The starting design is an antibody Fv modelled against a DUF1320 domain-containing protein from an Ignavibacteria bacterium.

Target sequence: MYSSREDFDKVINNDDLAALTGEQGDESLFAAIESADSIIDGYLSSVCTVLPLVNVPPVIRQLSIDIGLYNLHTRVQFKDIPEWVSKKYDNAIKMLRSISKGELILPGIIPEERLSKIIIGSDEKRTFK

Starting heavy and light chains: VH: EVQLQQSGAELVRPGASVKLSCTASGFTITNHLIHWVKQRPEQGLEWIGRIFHKYGITEYDPSFQGKATITADTSSNTAYLELSSLTSEDTAVYYCTRRKKDQGDAMGYWGQGTSVTVSS VL: DIQMTQSPASLSASVGETVTITCRASGNIGNFLAWYQQKQGKSPQLLVYNAKNLADGVPSRFSGSGSGTQYSLKINSLQPEDFGSYYCQHFYWSPGYTFGGGTKLEVK

Predicted structure:
């Protein structure tokens, strides 16, 4: 998982978190995070050779939190999601689209296509008759 | 029917390790948070930690960090608690627990407990 | 880390009496609180979840109340089977969960 219960405790008070997790407790939180991480991995699949990430960049952790919090709100309150939650979700998706297109490059994430191009170039330099 | 069946009593020496088991019936143990709880003789309950194997989550109370190791195995439908470097303070009954549907995180299902006695 | 202070540590009462056990949290726990009963030689059993909701099969003479940092378990008209130990537990992650110290409810 790219984020934790502790990460959520820093962004939402205990009463609001209780209302969002409801009768299912932390299992519903972890399901919301897993769904968020699945979305993130979907976008990263075009630029990352190893998923899920082992070393989670702080920006990816923040995306997991932002999307997970949105998922919690859609689960229990479908009529009113706070504007700041929706805005963070929208911004997270925009950033993921930029990453998937190669327009934003994260440290430690090497696009598969770039890796293949590097390998092909090395073979050409070493190959001769 | 949801049940948690724990392994039998252990008599162990100081400095040794012990591995306790908790086998689920009526559900897939790796799809749920499984907690471990310690109860020393004539004392209260202490939360040790939890595992959600499906998501790769293992979390401990700080006082059990380095003492307890919680694992699970899907094929045997069993969770484990390993206690290392045993001392007399580890003499206790150990429970595995799980939440019951629609009751939040409250521990609705309890194993029968495993007694661990640490003596020379 | 959130501490739980449970009182009293022991309590003597007669069948038919009404008793109240309290738990105080060192910080707001948002009704993330449960009550358990443990009879001698048995595993704990859930009585109350989310501070106020009775678990399945729990008699209506049990009730939970409270909010924020102060919580209570009330047992109306004690029955012989109600004697034993009682524990509160919070579920506000910080990190880990904490039980109260327990209350031993004894006859007379």
């Amino acid at each position: 998982m790219y984020s934790s219960r502790e990460d959520f405790d820093k962004v939402i008070n205990n009463d609001d978190l209780a209302a969002l997790t409801g009768e299912q407790g932390d299992e519903s939180l972890f399901a919301a995070i897993e769904s968020a991480d699945s979305i993130i991995d979907g976008y990263l699949s075009s630029v990352c050779t190893v998923l899920p990430l082992v070393n989670v960049p702080p920006v990816i952790r923040q995306l997991s939190i932002d999307i997970g919090l949105y998922n919690l709100h859609t689960r229990v309150q479908f009529k009113d999601i706070p504007e700041w939650v929706s805005k963070k979700y929208d911004n997270a998706i925009k950033m993921l689209r930029s990453i998937s297109k190669g327009e934003l490059i994260l440290p430690g994430i090497i696009p598969e296509e770039r890796l293949s191009k590097i390998i092909i170039g090395s073979d050409e330099k070493r190959t001769f008759k | 029917e949801v049940q948690l069946q724990q392994s039998g009593a252990e008599l162990v020496r100081p400095g040794a390790s012990v591995k306790l088991s908790c086998t689920a019936s009526g559900f897939t143990i790796t799809n749920h948070l499984i907690h471990w709880v310690k109860q020393r003789p004539e004392q209260g309950l202490e939360w040790i930690g939890r595992i959600f194997h499906k998501y790769g989550i293992t979390e401990y109370d700080p006082s059990f960090q380095g003492k307890a190791t919680i694992t699970a195995d899907t094929s045997s439908n069993t969770a484990y608690l390993e206690l290392s470097s045993l001392t007399s303070e580890d003499t206790a009954v150990y429970y595995c627990t799980r939440r019951k549907k629609d009751q939040g995180d409250a521990m609705g299902y309890w194993g029968q407990g495993t007694s661990v006695t640490v003596s020379s | 880390d959130i501490q739980m202070t449970q009182s009293p540590a022991s309590l003597s009462a007669s069948v038919g009496e009404t008793v109240t056990i309290t738990c105080r949290a060192s910080g707001n726990i948002g009704n993330f609180l449960a009550w358990y009963q443990q009879k001698q030689g048995k595993s704990p059993q859930l009585l109350v979840y989310n501070a106020k909701n009775l678990a399945d099969g729990v008699p209506s003479r049990f009730s939970g109340s409270g909010s924020g940092t102060q919580y209570s378990l009330k047992i109306n008209s004690l029955q012989p089977e109600d004697f034993g130990s009682y524990y509160c537990q919070h579920f506000y992650w910080s990190p880990g969960y904490t039980f109260g110290g327990g209350t031993k409810l004894e006859v007379k």

Numbering runs sequentially along each chain. Antibody residues are marked heavy or light, and all others belong to the target. The structures are predictions, and every verdict on binding is computed from them, not measured.

The heavy chain covers a target helix carrying D26, E27 and F30. Heavy R50 forms a salt bridge with D26, heavy R99 forms one with E27, and heavy H32 and the backbone of heavy L33 hydrogen-bond to E27. Heavy L33, F52, Y55 and I57 gather around F30, while CDR-H3 runs along the neighboring loop, G22 to G25. To the side, light F32, Y92 and W93 rest against A18, N14 and R5, respectively.

## Step 1: heavy D105N

Heavy D105, in CDR-H3, lies against G25 and hydrogen-bonds to the backbone of D26, close to that residue's negative charge. Replacing it with asparagine leaves predicted binding about the same, and the substitution is not kept. Heavy N105 retains those contacts and adds a hydrogen bond to D26. Since removing the charge brings no clear benefit, the apparent repulsion probably costs little.

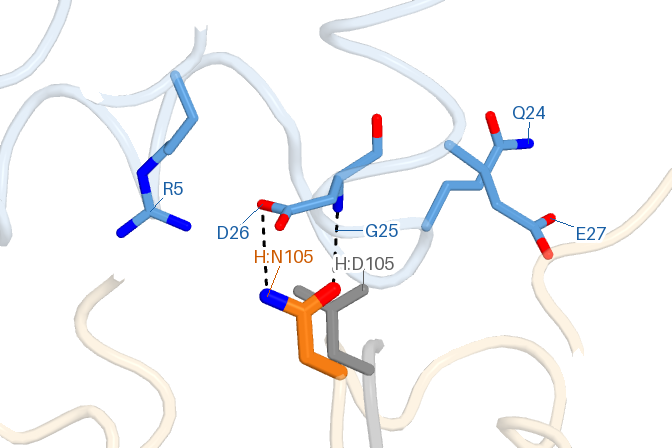
Heavy D105N beside target R5 and Q24 to E27, with the old side chain in gray, the new one in orange and target residues in blue. In every panel, a dashed line is a polar contact in that particular model; the discussion ignores those that don't recur across predictions.

## Step 2: heavy D105S/light Y97W

Serine shortens heavy D105 at its contact with G25 and D26, while tryptophan enlarges light Y97, a CDR-L3 residue that only grazes D26. The pair is predicted to weaken binding and is dropped. The variant cannot be placed reliably on the target. Lost reach or added bulk near D26 could be responsible, but the two are not separated.

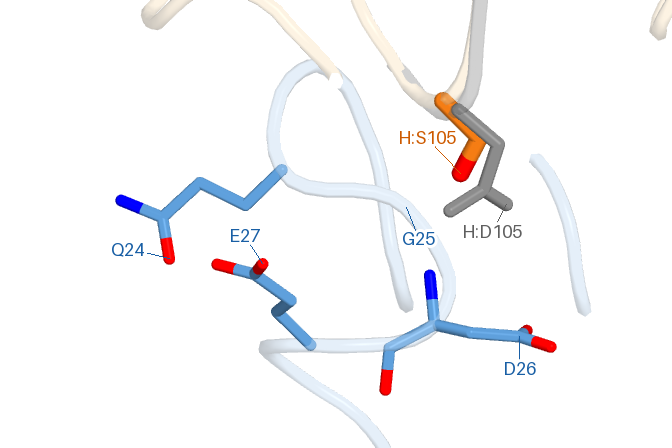
Heavy D105S near target Q24 to E27, with the variant laid onto the earlier design's pose.

## Step 3: heavy I57Y

Heavy I57, in CDR-H2, touches M1 and F30. With tyrosine here, predicted binding is essentially unchanged, so isoleucine stays. The ring meets F30 but not M1, and heavy R50 loses its contact with F30. New contacts elsewhere, including light W93 with D9, may offset those losses.

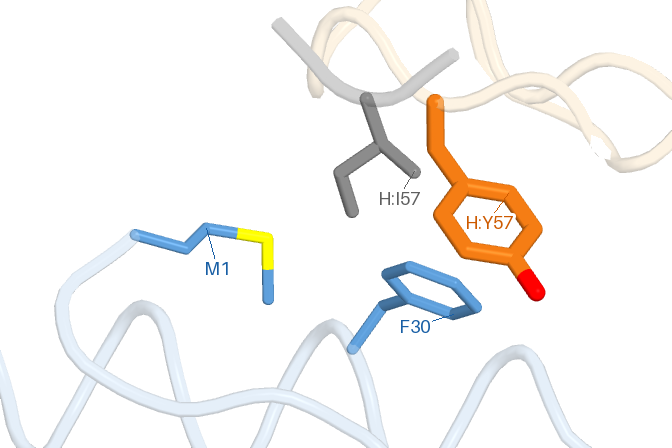
Heavy I57Y with target M1 and F30.

## Step 4: heavy D102G/light Y92R

Heavy D102 holds a negative charge near E23, and light Y92, in CDR-L3, leans on N14. Changing them to glycine and arginine is predicted to strengthen binding, and this becomes the best design so far.

Heavy G102 forms a backbone-to-backbone hydrogen bond with E23. Light R92 makes a salt bridge with D9 and a hydrogen bond to N14, and light W93 now reaches E6. Removing an acid and adding a base both plausibly suit this acidic surface, though neither can be credited alone.

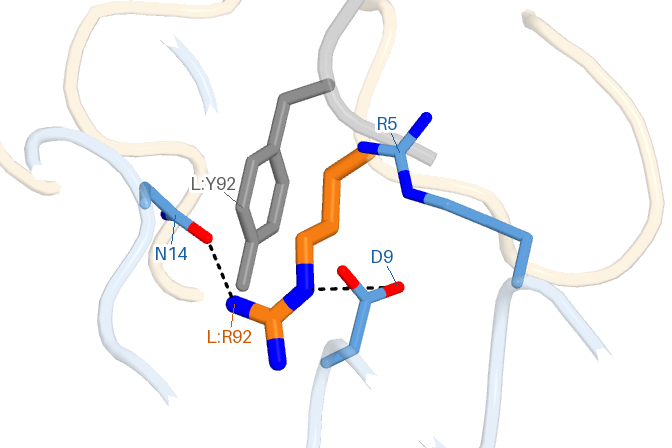
Light Y92R with target R5, D9 and N14.

## Step 5: heavy G104L

In the best design so far, heavy G104 skims the loop from G22 to G25. Leucine in its place is predicted to impair binding severely and is discarded. No dependable pose emerges. The glycine's light contact may reflect a close backbone approach that leaves no room for a large side chain.

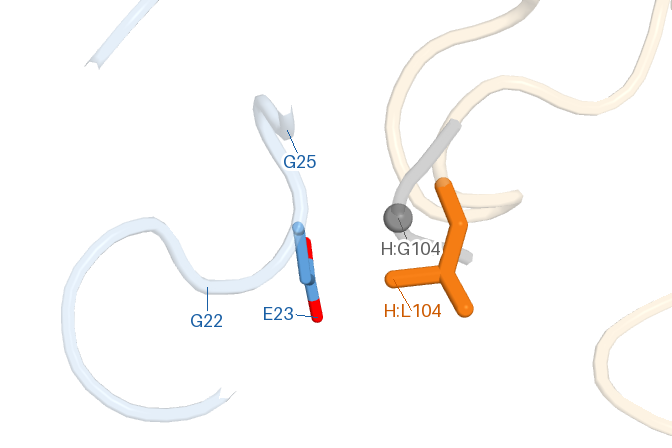
Heavy G104L with target G22, E23 and G25.

## Step 6: heavy G104E

The same glycine, alongside G22 to G25, now becomes glutamate. This too is predicted to weaken binding greatly, and glycine remains. The placement of the Fv is again uncertain. Repulsion from E23 could contribute, but uncharged leucine also fares badly, so crowding or the loss of glycine's backbone freedom is the likelier shared cause.

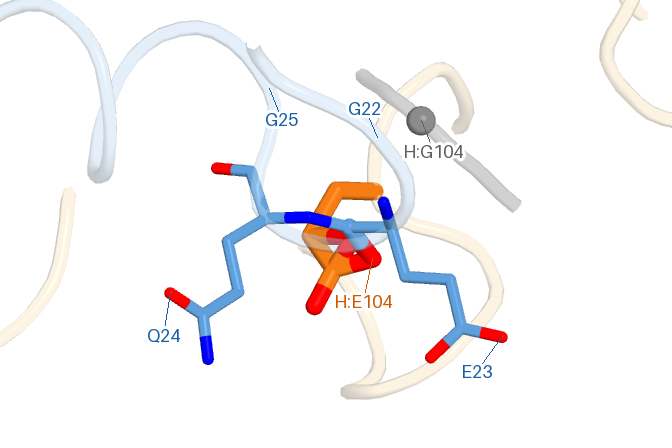
Heavy G104E with the target loop from G22 to G25.

## Step 7: heavy G56N/R99Y

Heavy G56, in CDR-H2, has no stable contact with the target. Heavy R99 currently lies against Q24 and E27 and hydrogen-bonds to the backbone of E23 and Q24. Asparagine and tyrosine together make little difference to predicted binding, and neither is retained.

Heavy N56 makes no lasting contact either. Heavy Y99 still meets Q24 and E27, trading the backbone bonds for a hydrogen bond to E27. This suggests that a positive charge is not indispensable here, at least in this pairing.

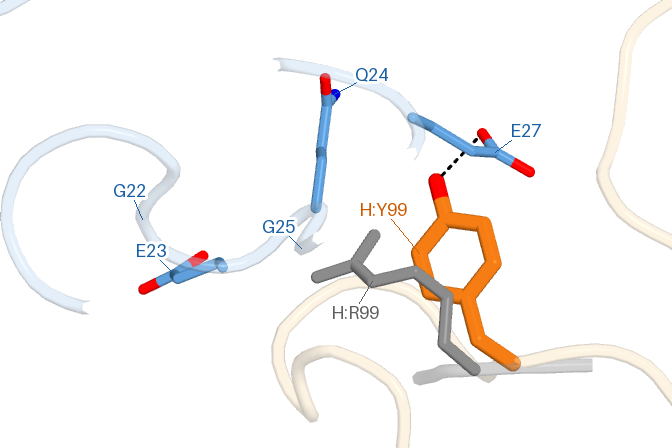
Heavy R99Y with target G22 to G25 and E27.

## Step 8: heavy I57A

Alanine trims back heavy I57 where it meets M1 and F30. Predicted binding holds about level, and the substitution is set aside. As with tyrosine, contact with F30 survives, while the M1 contact and the one between heavy R50 and F30 disappear. The position appears tolerant of very different sizes.

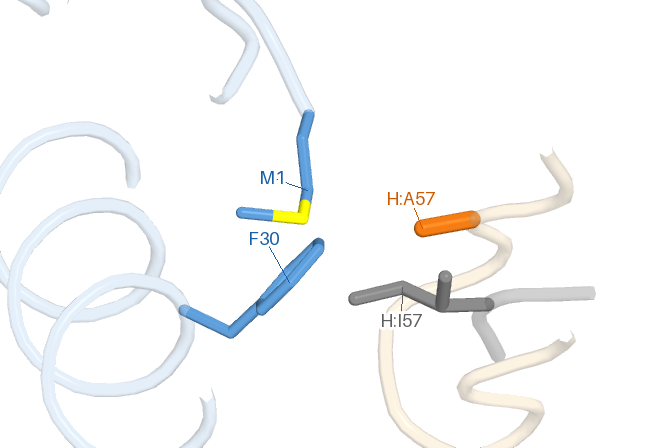
Heavy I57A with target M1 and F30.

## Step 9: heavy H32K

Heavy H32, in CDR-H1, sits against E27 and hydrogen-bonds to it. Lysine has no appreciable effect on predicted binding, so histidine is retained. Heavy K32 forms a salt bridge with E27, while light R92 loses its hydrogen bond to N14. The salt bridge seems to replace the histidine's contribution without adding to it.

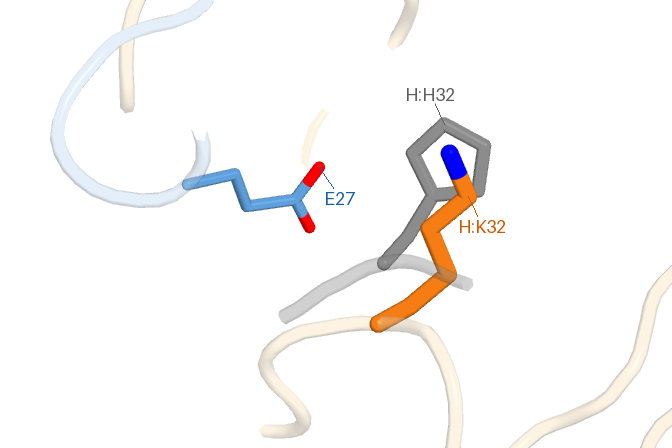
Heavy H32K with target E27.

## Step 10: heavy D105N/light G30I

Asparagine again replaces heavy D105 beside G25 and D26, this time with isoleucine at light G30, a CDR-L1 residue that brushes N14. The combination is predicted to impair binding and is not carried forward. Its pose is too uncertain to read contacts from. Heavy D105N alone was neutral, which casts suspicion on the bulk of light I30, although that earlier test used the starting design.

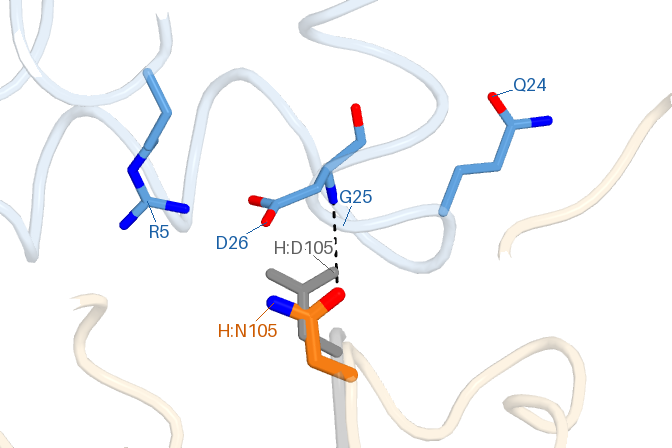
Heavy D105N with target R5 and Q24 to D26.

## Step 11: heavy D105Y/light N28L/F32Y

Heavy D105 contacts G25 and D26. In CDR-L1, light N28 makes only glancing contact with N14, and light F32 rests on N14 and A18. The three substitutions together are predicted to weaken binding sharply, and all are dropped. There is no reliable model of the complex. Tyrosine may be too large for the aspartate's place against the target backbone, but either light-chain substitution could also be at fault.

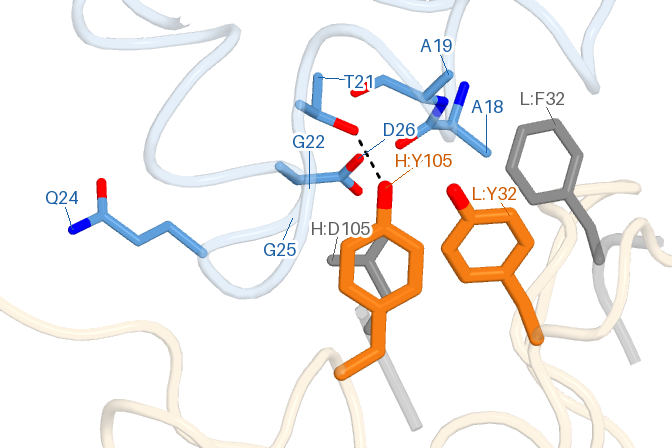
Heavy D105Y and light F32Y with target A18, A19, T21, G22 and Q24 to D26.

## Step 12: heavy I57V

Valine shortens heavy I57 by a carbon at its contact with M1 and F30. This is predicted to improve binding, giving a new best design so far.

Unlike tyrosine and alanine, valine keeps both contacts. Heavy R50 now lies against D26, though it also nears the like-charged R5. Light R92 loses its hydrogen bond to N14, and light W93 its contact with E6. A compact branched side chain may fit more comfortably, but the contacts do not clearly explain the gain over isoleucine.

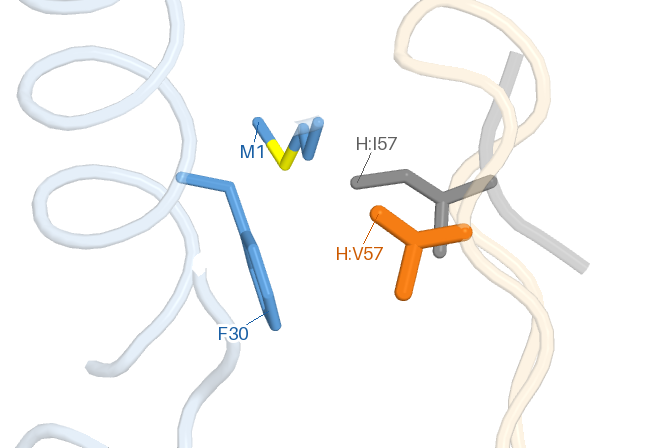
Heavy I57V with target M1 and F30.

## Step 13: heavy T58I/K100G/light F32I

Heavy T58 in CDR-H2 and heavy K100 in CDR-H3 have no consistent target contacts, while light F32 touches A18. Substituting isoleucine, glycine and isoleucine, respectively, is predicted to strengthen binding, and all three are carried forward.

Light I32 keeps the A18 contact, and the two heavy positions still make none that persists. Heavy R50 is no longer close to R5, and heavy R99 loses its bond to the E23 backbone. Eased repulsion or altered loop shape might account for the gain, which cannot be assigned to any one substitution.

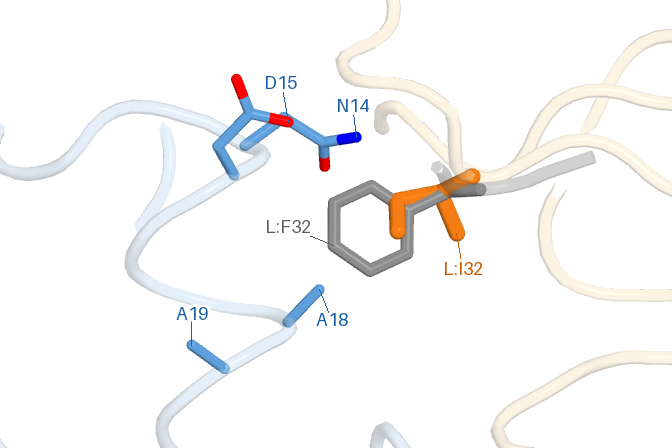
Light F32I with target N14, D15, A18 and A19.

## Step 14: heavy R99W

Heavy R99 now lies against Q24 and E27 and forms a salt bridge with E27. Tryptophan is predicted to impair binding substantially, so arginine stays.

Heavy W99 touches the same residues and hydrogen-bonds to E27, while light W93 gains contacts with D9 and N14. Losing the salt bridge may matter, yet tyrosine made similar contacts and was tolerated in an earlier design. The larger indole may fit poorly, though the contacts alone do not explain so large a drop.

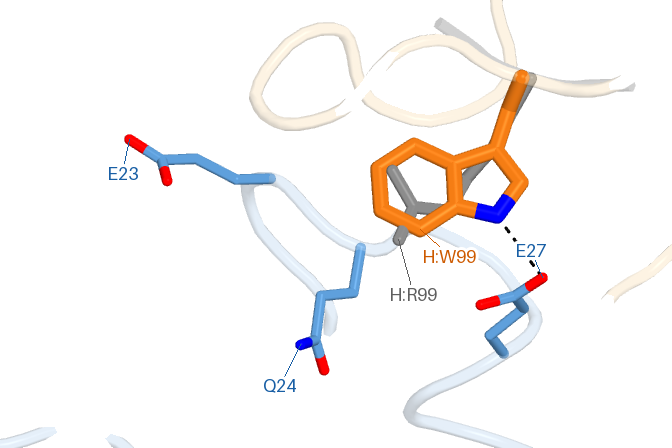
Heavy R99W with target E23, Q24 and E27.

## Step 15: light I29Q

Light I29, in CDR-L1, hydrogen-bonds to N14 through its backbone. Glutamine here is predicted to improve binding and is kept. The backbone bond persists and no new side-chain contact appears, so the contacts leave the gain unexplained. An effect on the shape of CDR-L1 is possible.

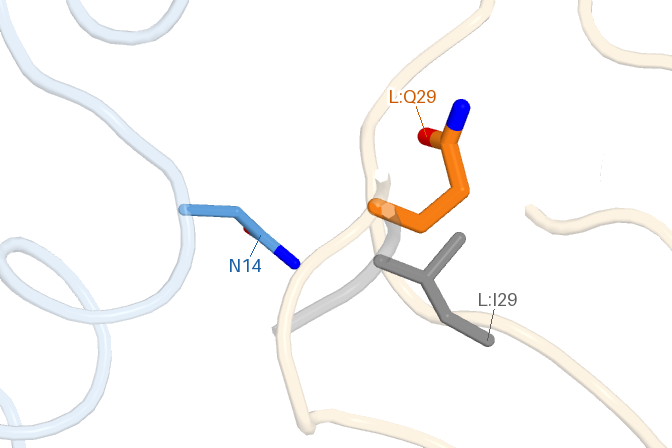
Light I29Q with target N14.

## The resulting design

The best design overall carries heavy I57V/T58I/K100G/D102G and light I29Q/F32I/Y92R. It is predicted to bind far more strongly than the start, and its interface is modelled with confidence.

Final heavy and light chains: VH: EVQLQQSGAELVRPGASVKLSCTASGFTITNHLIHWVKQRPEQGLEWIGRIFHKYGVIEYDPSFQGKATITADTSSNTAYLELSSLTSEDTAVYYCTRRGKGQGDAMGYWGQGTSVTVSS VL: DIQMTQSPASLSASVGETVTITCRASGNQGNILAWYQQKQGKSPQLLVYNAKNLADGVPSRFSGSGSGTQYSLKINSLQPEDFGSYYCQHFRWSPGYTFGGGTKLEVK

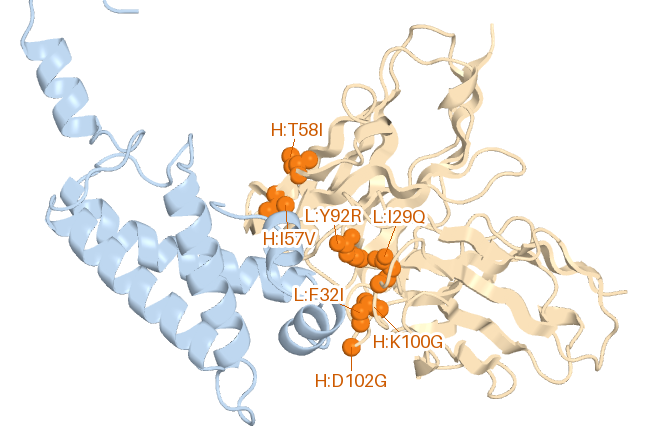
The whole final complex, with the target in pale blue, the Fv in pale orange and side chains that differ from the start as orange spheres.

## What this target wants

The predictions favor an interface centered on D26, E27 and F30. The acids take basic or hydrogen-bonding partners: heavy R50 and light Y97 at D26, and heavy R99 and H32 at E27. F30 takes hydrophobic and aromatic ones, supplied by heavy L33, F52, Y55 and V57. Valine is the preferred residue of those tried at heavy 57, while the other three positions are untested.

Along G22 to G25, the models favor close backbone contact, with heavy Q103 and G104 hydrogen-bonding to E23 in the final design. Heavy 104 should stay glycine, and aspartate or asparagine suits heavy 105. On the light side, backbone bonds from light Q29, N31 and F91 reach N14, D15 and R5, respectively, while light I32 covers A18 and light W93 meets R5 and E6. The combination of heavy G102 and light R92 is favored, although the arginine's salt bridge with D9 is not seen in the final model.

The clearest things to avoid are leucine or glutamate at heavy 104 and tryptophan at heavy 99. Serine or tyrosine at heavy 105 and added bulk at light 30 or 97 also deserve caution, though they are predicted to weaken binding only in combinations that leave the cause open.